Designing a minibinder against RecX

The target was the regulatory protein RecX from a Nitrospirota bacterium.

Target sequence: MTGSAGNARRYALLLLRYRGRSEKELRERLKKKGYQAEEIETTVAYLIDSGFLDDRALAENLKRQAMANKLLGFEGARRFMQQRGLSKETINETLEYHEDDELHNIGKLIEKKQRSISRYPEPKRTQSLMGSLMRKGYSIALIRKALKNTISDKETEE

Starting binder sequence: SLREEKKELIKEIIKKMEEKGLEKTEDYKFLKLLYMYFKISGNMIITEKQLEFLKNKLKEINQ

Structure prediction before any mutation:
Amino acid sequence: MTGSAGNARRYALLLLRYRGRSEKELRERLKKKGYQAEEIETTVAYLIDSGFLDDRALAENLKRQAMANKLLGFEGARRFMQQRGLSKETINETLEYHEDDELHNIGKLIEKKQRSISRYPEPKRTQSLMGSLMRKGYSIALIRKALKNTISDKETEE
Amino acid sequence: SLREEKKELIKEIIKKMEEKGLEKTEDYKFLKLLYMYFKISGNMIITEKQLEFLKNKLKEINQ
């Protein structure tokens, strides 16, 4: 690309006005736009120093989005954060597995799905629920545990 | 109020840079654009880390 007078910092600000981005995603976008490697690295360094790029802060934000809003399981949240360009190290430092939180979110998801699956007879109803929860990144073992607890609660009610 | 504080800080830095004849610097151009986006777009948020960066910038300009 020609030595454009268009400053990469200003283009990066255009990209960042909508949402936070990882260092990796920003580098990729600047490269695709045609900025030279030296200007990209100077820009990334400036944005890190000024707080406009902060992969740890992004990881915390994406964790909340994944778990509180999207109700993703641990592995689903990991994939979501990877797709946003976060490193394995940063993800591992941010995500922690908490079985009780996972079971709580499974419970919320089961409640949300009840009306849409009520038209299915068994075993289709259970199979559909299993598929949906697996797509959100919950392990089969944990889904079975959650469903077993639901059946057990029904048996103890008079 | 916190949003207003951040807006006034950016504006103050811009004003000081203008008083010192720094309008052609890339820092000035970046801050003018940041200020415009902050005013126009409800999506633009200035974090605490960014606020600290701006405060340090103002200290440097005043020296």

All structures and binding outcomes described here were predicted by computation, and none was measured.

The first variant, K6H+I14L+S41K, was predicted to be harmless but no improvement, so the starting design remained the current lead. Binder positions 6 and 14, in helix 1, made no lasting contact with the target before or after, and the new loop lysine K41 only grazed target R17. Elsewhere, binder D27 gained a hydrogen bond to target Y46, while some contacts with target R9 and R10 were lost, changes that may have offset each other.

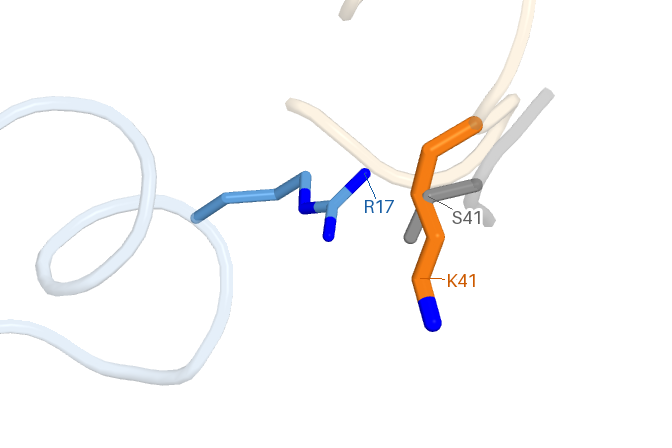
The S41K swap near target R17, with the old side chain in gray, the new one in orange and target residues in blue. Only one of the repeated predictions is pictured each time, with dashes for its possible hydrogen bonds; the text counts only contacts that most of the models share.

D27N+L33I+F53L came out far behind in the prediction. In binder helix 2, D27 had formed a salt bridge with target R9, and L33 had rested against target R10 and L13. In helix 3, F53 had covered target Y46 and S50. The swaps removed a charge, reshaped a hydrophobic side chain and deleted a ring, but no reliable complex emerged to show which mattered.

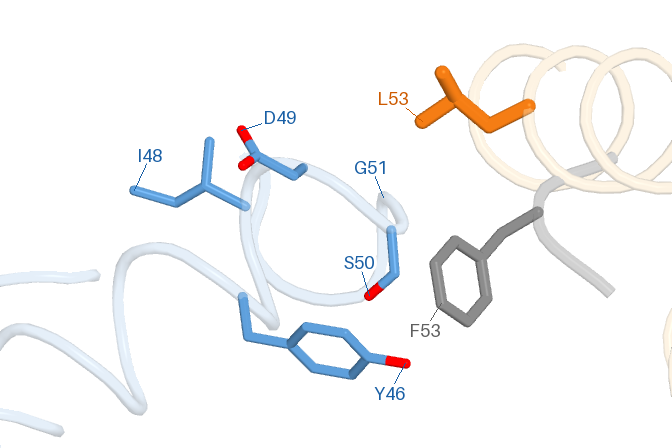
Binder swap F53L, with target Y46, S50 and nearby residues.

K29Y+F30M+F53Y was expected to be a weaker binder, and its placement on the target was uncertain. Binder K29 had lain against target R10, while F30 had nestled among target R9, L13, Y46, L47 and F52. A flexible methionine may have filled that largely hydrophobic site less well than a flat ring, although either new tyrosine could also have contributed.

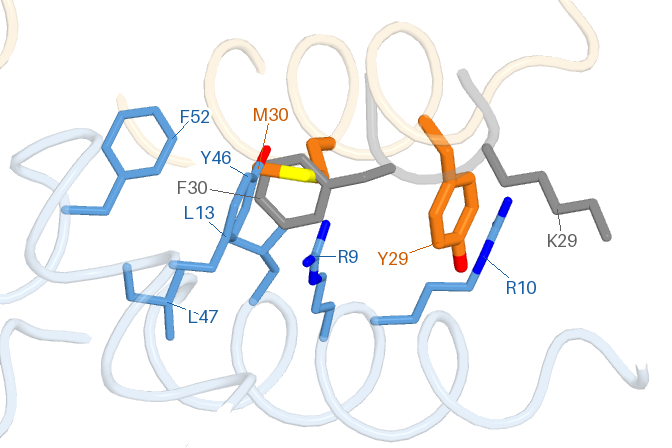
Binder swaps F30M and K29Y, with target R9, R10, L13, Y46, L47 and F52.

The helix 3 pair K49Q+Q50R was predicted to diminish binding sharply. Both original residues had touched target G51, and binder Q50 had also hydrogen-bonded to its backbone and leaned on target F52. The variant gave no trustworthy arrangement to inspect, but a long, charged arginine may have been a poor substitute for a neutral amide fitted against the backbone.

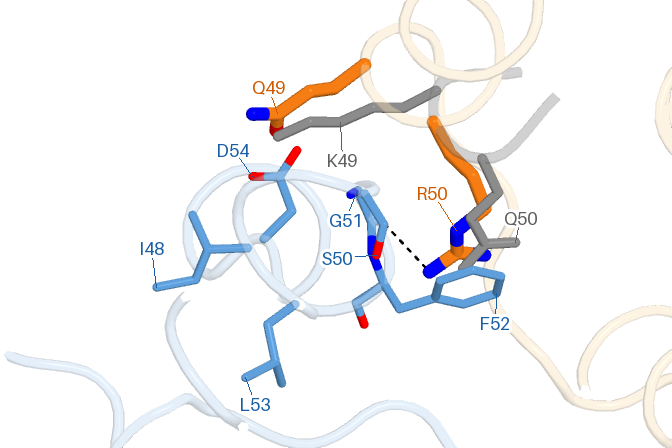
Binder swaps Q50R and K49Q beside the target stretch from S50 to D54.

With K29R+L33M+L34M, all in helix 2, the design came out behind in the prediction. Binder R29 put its positive charge close to target R10, where repulsion was plausible. Each methionine kept only part of its leucine's role: M33 held target L13 but lost R10, and M34 held target F52 but lost L13. New contacts elsewhere with target F52 and L58 apparently did not compensate.

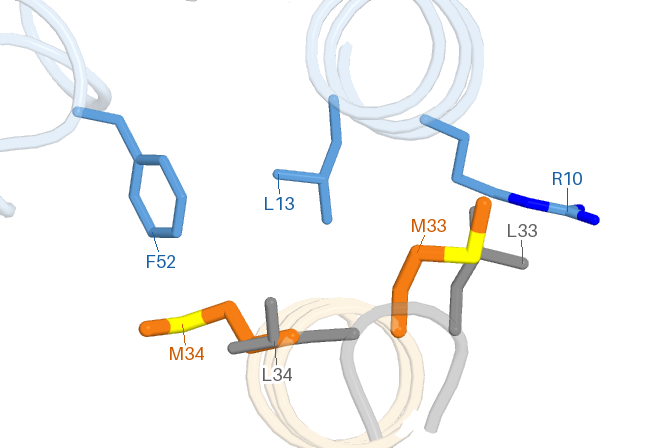
Binder swaps L33M and L34M, with target R10, L13 and F52.

E26D+D27M+Y37F was predicted to be harmful. Binder E26 had made a hydrogen bond to target N7 and a salt bridge to R10, whereas the shorter D26 merely brushed target R9. M27 lay against target Y46 but gave up the salt bridge to R9. F37 preserved the tyrosine's contacts with target L13, L14 and R17, so the lost charge pairs seemed a likelier cause than the missing hydroxyl.

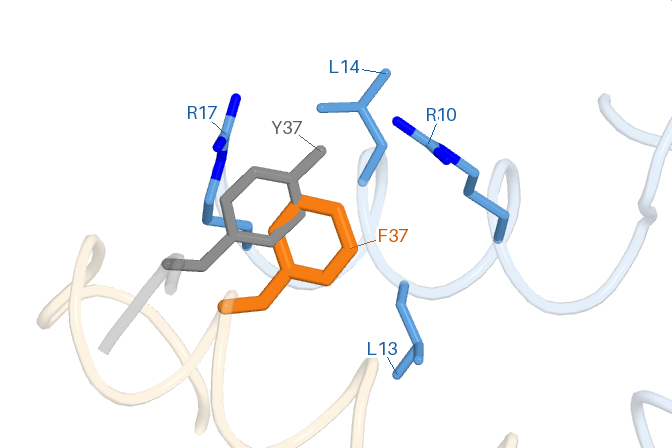
Binder swap Y37F, with target R10, L13, L14 and R17.

The prediction put K49Q+Q50F+F53M far behind the current lead and yielded no dependable complex. These swaps replaced the whole contact face of helix 3. A phenylalanine side chain could not supply the hydrogen bond from binder Q50 to the backbone of target G51, and methionine offered no ring to target Y46. Either loss could have mattered.

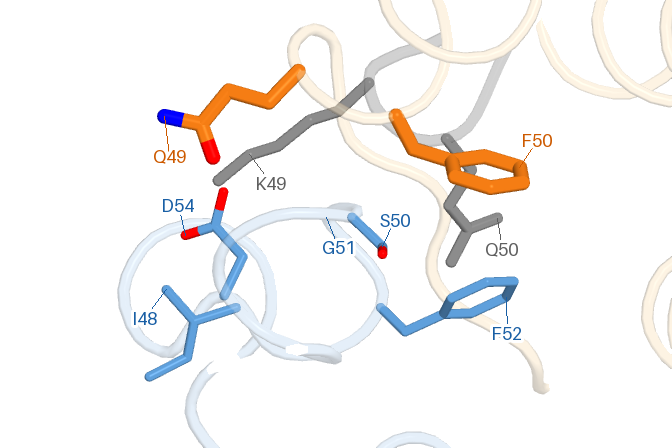
Binder swaps Q50F and K49Q near target S50, G51 and F52.

D27A+F53L was expected to be a much weaker binder, and it could not be placed with confidence. As in D27N+L33I+F53L, the acid facing target R9 and the ring facing target Y46 disappeared together. Binder L33 was intact this time, so changing positions 27 and 53 sufficed for a large predicted loss, though their separate shares remained unknown.

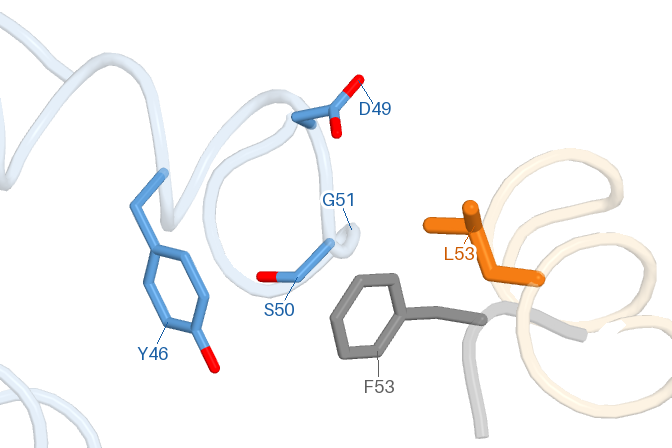
Binder swap F53L, with target Y46, D49, S50 and G51.

E26L+K49W was predicted to be very harmful. Leucine could not reproduce the polar contacts of binder E26 with target N7 and R10, and tryptophan added considerable bulk where K49 had met target G51. Lost charge pairing and crowding were both reasonable explanations, but the modelled complex was too uncertain to distinguish them.

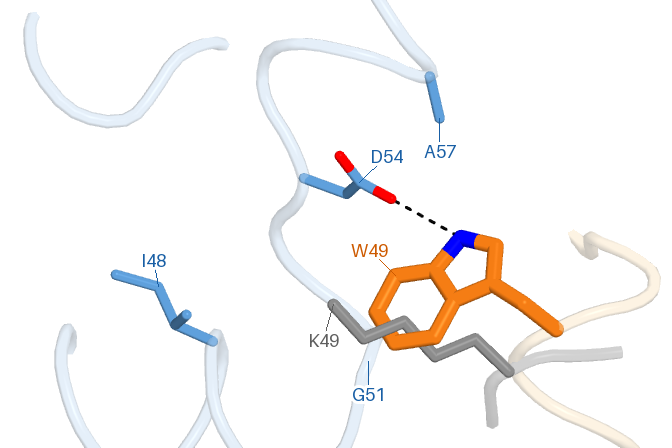
Binder swap K49W, with target I48, G51, D54 and A57.

K29A+M44I came out about level in the prediction and was not carried forward. Alanine at binder position 29 still touched target R10, suggesting that the long lysine was dispensable. In the binder loop, I44 met target F52, whereas M44 had met L13 and R17. Neighboring loop residues picked up contacts with target R17 and G20, and binder F38 took over from F30 against target F52, a rearrangement without evident net benefit.

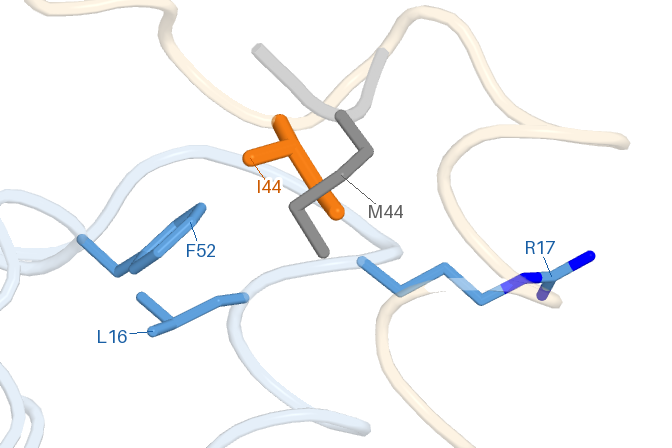
Binder swap M44I, with the old binder laid onto the new pose beside target L16, R17 and F52.

Y37M+N43D+F53V was predicted to diminish binding greatly, leaving no well-defined complex. It removed the binder rings that had covered target L13, L14 and R17 on one side and Y46 and S50 on the other. Loop residue N43 had only skimmed target R17, and whatever attraction an acid there might have offered did not rescue the combination.

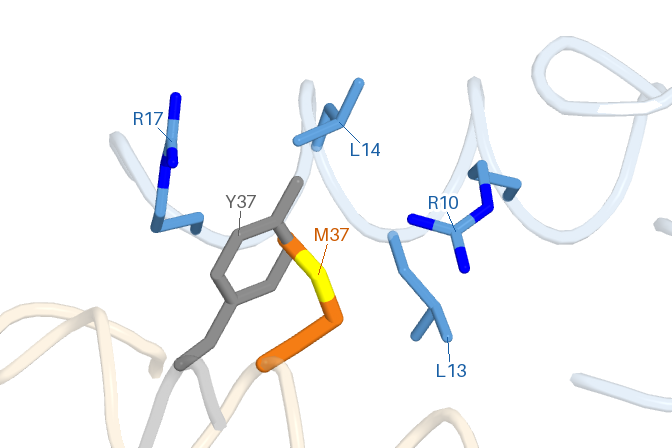
Binder swap Y37M, with target R10, L13, L14 and R17.

L31F+K49S came out ahead in the prediction and became the current lead. The new residues did little directly: F31, at a previously uninvolved helix 2 position, grazed target Y46, and S49 lightly touched target S50 and G51. Around them, binder E26 reached target G6, F38 replaced F30 against target F52, and N43 hydrogen-bonded to the backbone of target Y18. The benefit may have come from this resettling, and neither swap could be credited alone.

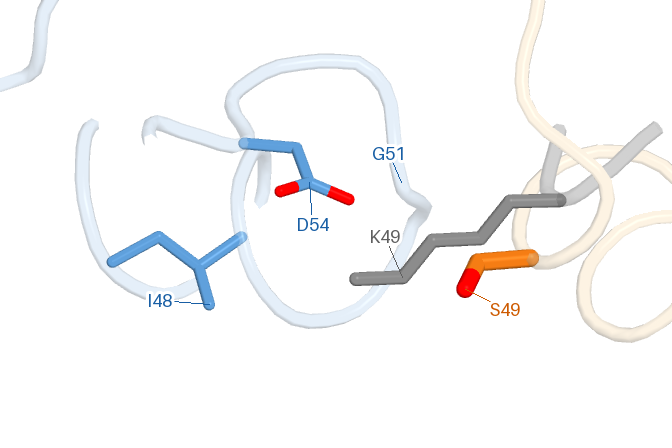
Binder swap K49S, with target I48, G51 and D54.

Added to that design, K6M+I14L+Y37I was predicted to boost binding, and all three swaps joined the current lead. Unlike the lysine before it, M6 reached from helix 1 to target F52, giving that ring a hydrophobic partner. The smaller I37 kept target L13 and R17, while binder L33 took over the contact with target L14. The binder's own position 14 stayed off the interface, and I14L had already appeared in a neutral variant, which pointed toward the other swaps. The gain came despite a lost hydrogen bond from binder T47 to the backbone of target G51.

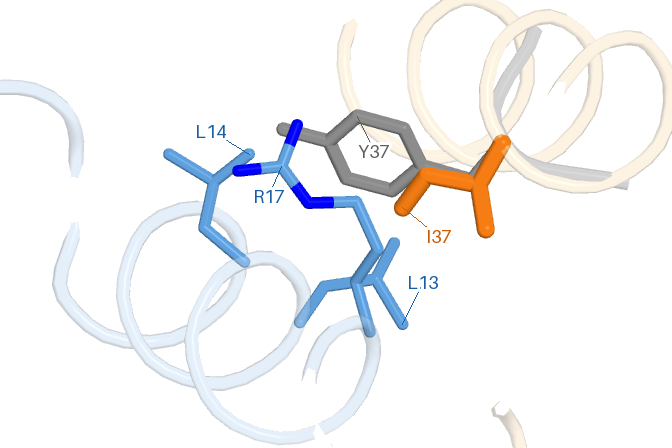
Binder swap Y37I, with target L13, L14 and R17.

E26L+S49L+F53M fell far behind this lead in the prediction. The binder was modelled in a different location, with L26 against target I151 and S152, M53 against target I140, and L49 without a steady partner. Removing the polar links to target N7 and R10 along with the ring against Y46 may have left too little to favor the original site.

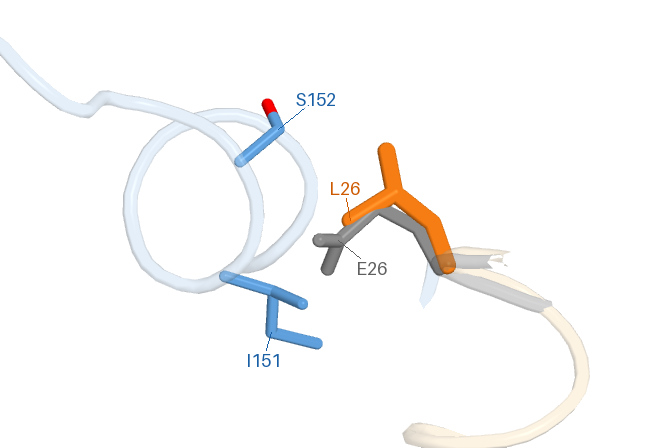
Binder swap E26L, with the old binder laid onto the new pose beside target I151 and S152.

K24E+S41G+T47I, all in binder loops, was predicted to be helpful and was carried into the current lead. Where serine had made no stable contact, G41 formed a hydrogen bond through its backbone to target R17, perhaps because glycine allowed a more suitable turn. T47 had only brushed target G51 and A57, whereas the more hydrophobic I47 settled against D54 and A57. Binder M44 gained contact with target R17, F38 lost target F52, and position 24 stayed clear of the interface. The contacts made positions 41 and 47 the likelier contributors.

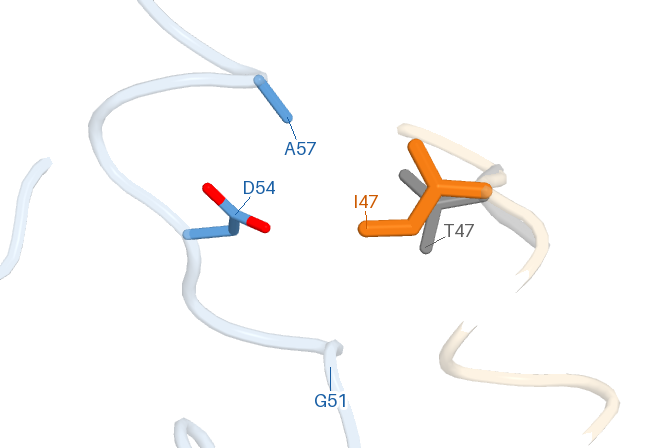
Binder swap T47I, with target G51, D54 and A57.

G41N+G42Y+N43Y was expected to be a weaker binder than that lead. Binder Y42 lay more fully against target R17 than glycine had, but N41 lost the backbone hydrogen bond to it. Y43 gave up the asparagine's hydrogen bonds to the backbones of target R17 and Y18 and only skimmed L16 and R17. Larger side chains probably disturbed the loop shape that supported these bonds.

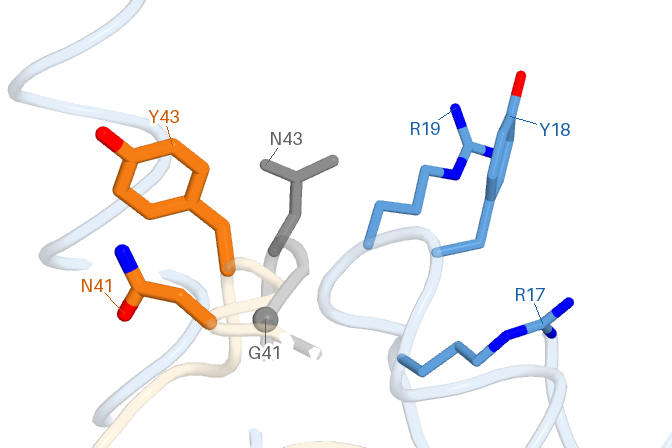
Binder swaps N43Y and G41N, with target R17, Y18 and R19.

L33N+I37E+F53I came out far behind in the prediction. Binder E37 did form a salt bridge with target R17, but it lost target L13. N33 lost target L13 and L14, I53 lost target Y46, and the salt bridges from binder E26 and D27 disappeared as well. The new charge pair seemingly could not repay those losses, particularly the uncovering of hydrophobic surface.

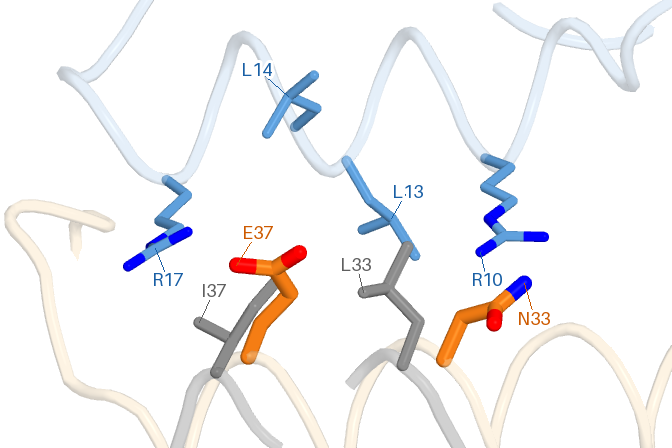
Binder swaps I37E and L33N, with target R10, L13, L14 and R17.

The best design overall combined L31F+K49S, K6M+I14L+Y37I and K24E+S41G+T47I. It had a confidently modelled interface and was expected to be a much stronger binder than the start.

Final binder sequence: SLREEMKELIKEILKKMEEKGLEETEDYKFFKLLYMIFKIGGNMIIIESQLEFLKNKLKEINQ

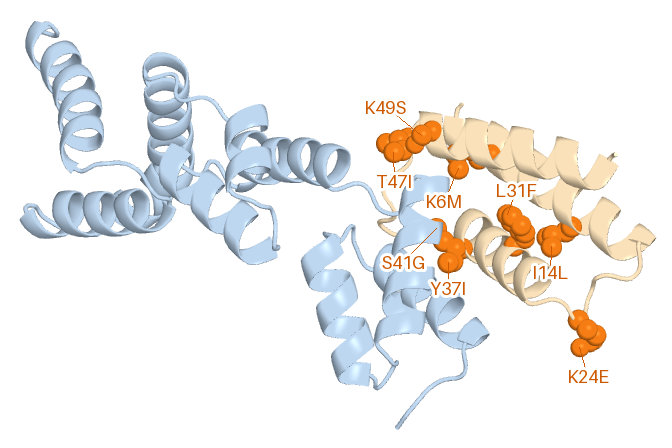
The whole final complex, with the target in pale blue, the binder in pale orange and side chains that differ from the start as orange spheres.

Taken together, the predictions favored a hydrophobic center with acids at its edge. Binder F30, L33, L34 and I37 covered the target surface around L13, with M6 and M44 adding contact to target F52. Binder E26 and D27 paired with target R10 and R9, respectively. Helix 3 was best served by glutamine at 50, bonded to the backbone of target G51, and phenylalanine at 53, against target Y46. Every variant that replaced F53 fell behind, although each also carried other swaps.

In the binder loop, the predictions favored glycine at 41 and asparagine at 43 for hydrogen bonds to target R17 and Y18, with isoleucines at 45 and 47 reaching target L58 and A57. Small side chains were tolerated at binder positions 29 and 49. The combinations to avoid, by these predictions, were those that removed or shortened the acids, made the helix 2 hydrophobic face polar, replaced Q50 or F53, crowded the loop with rings, or set an arginine beside target R10.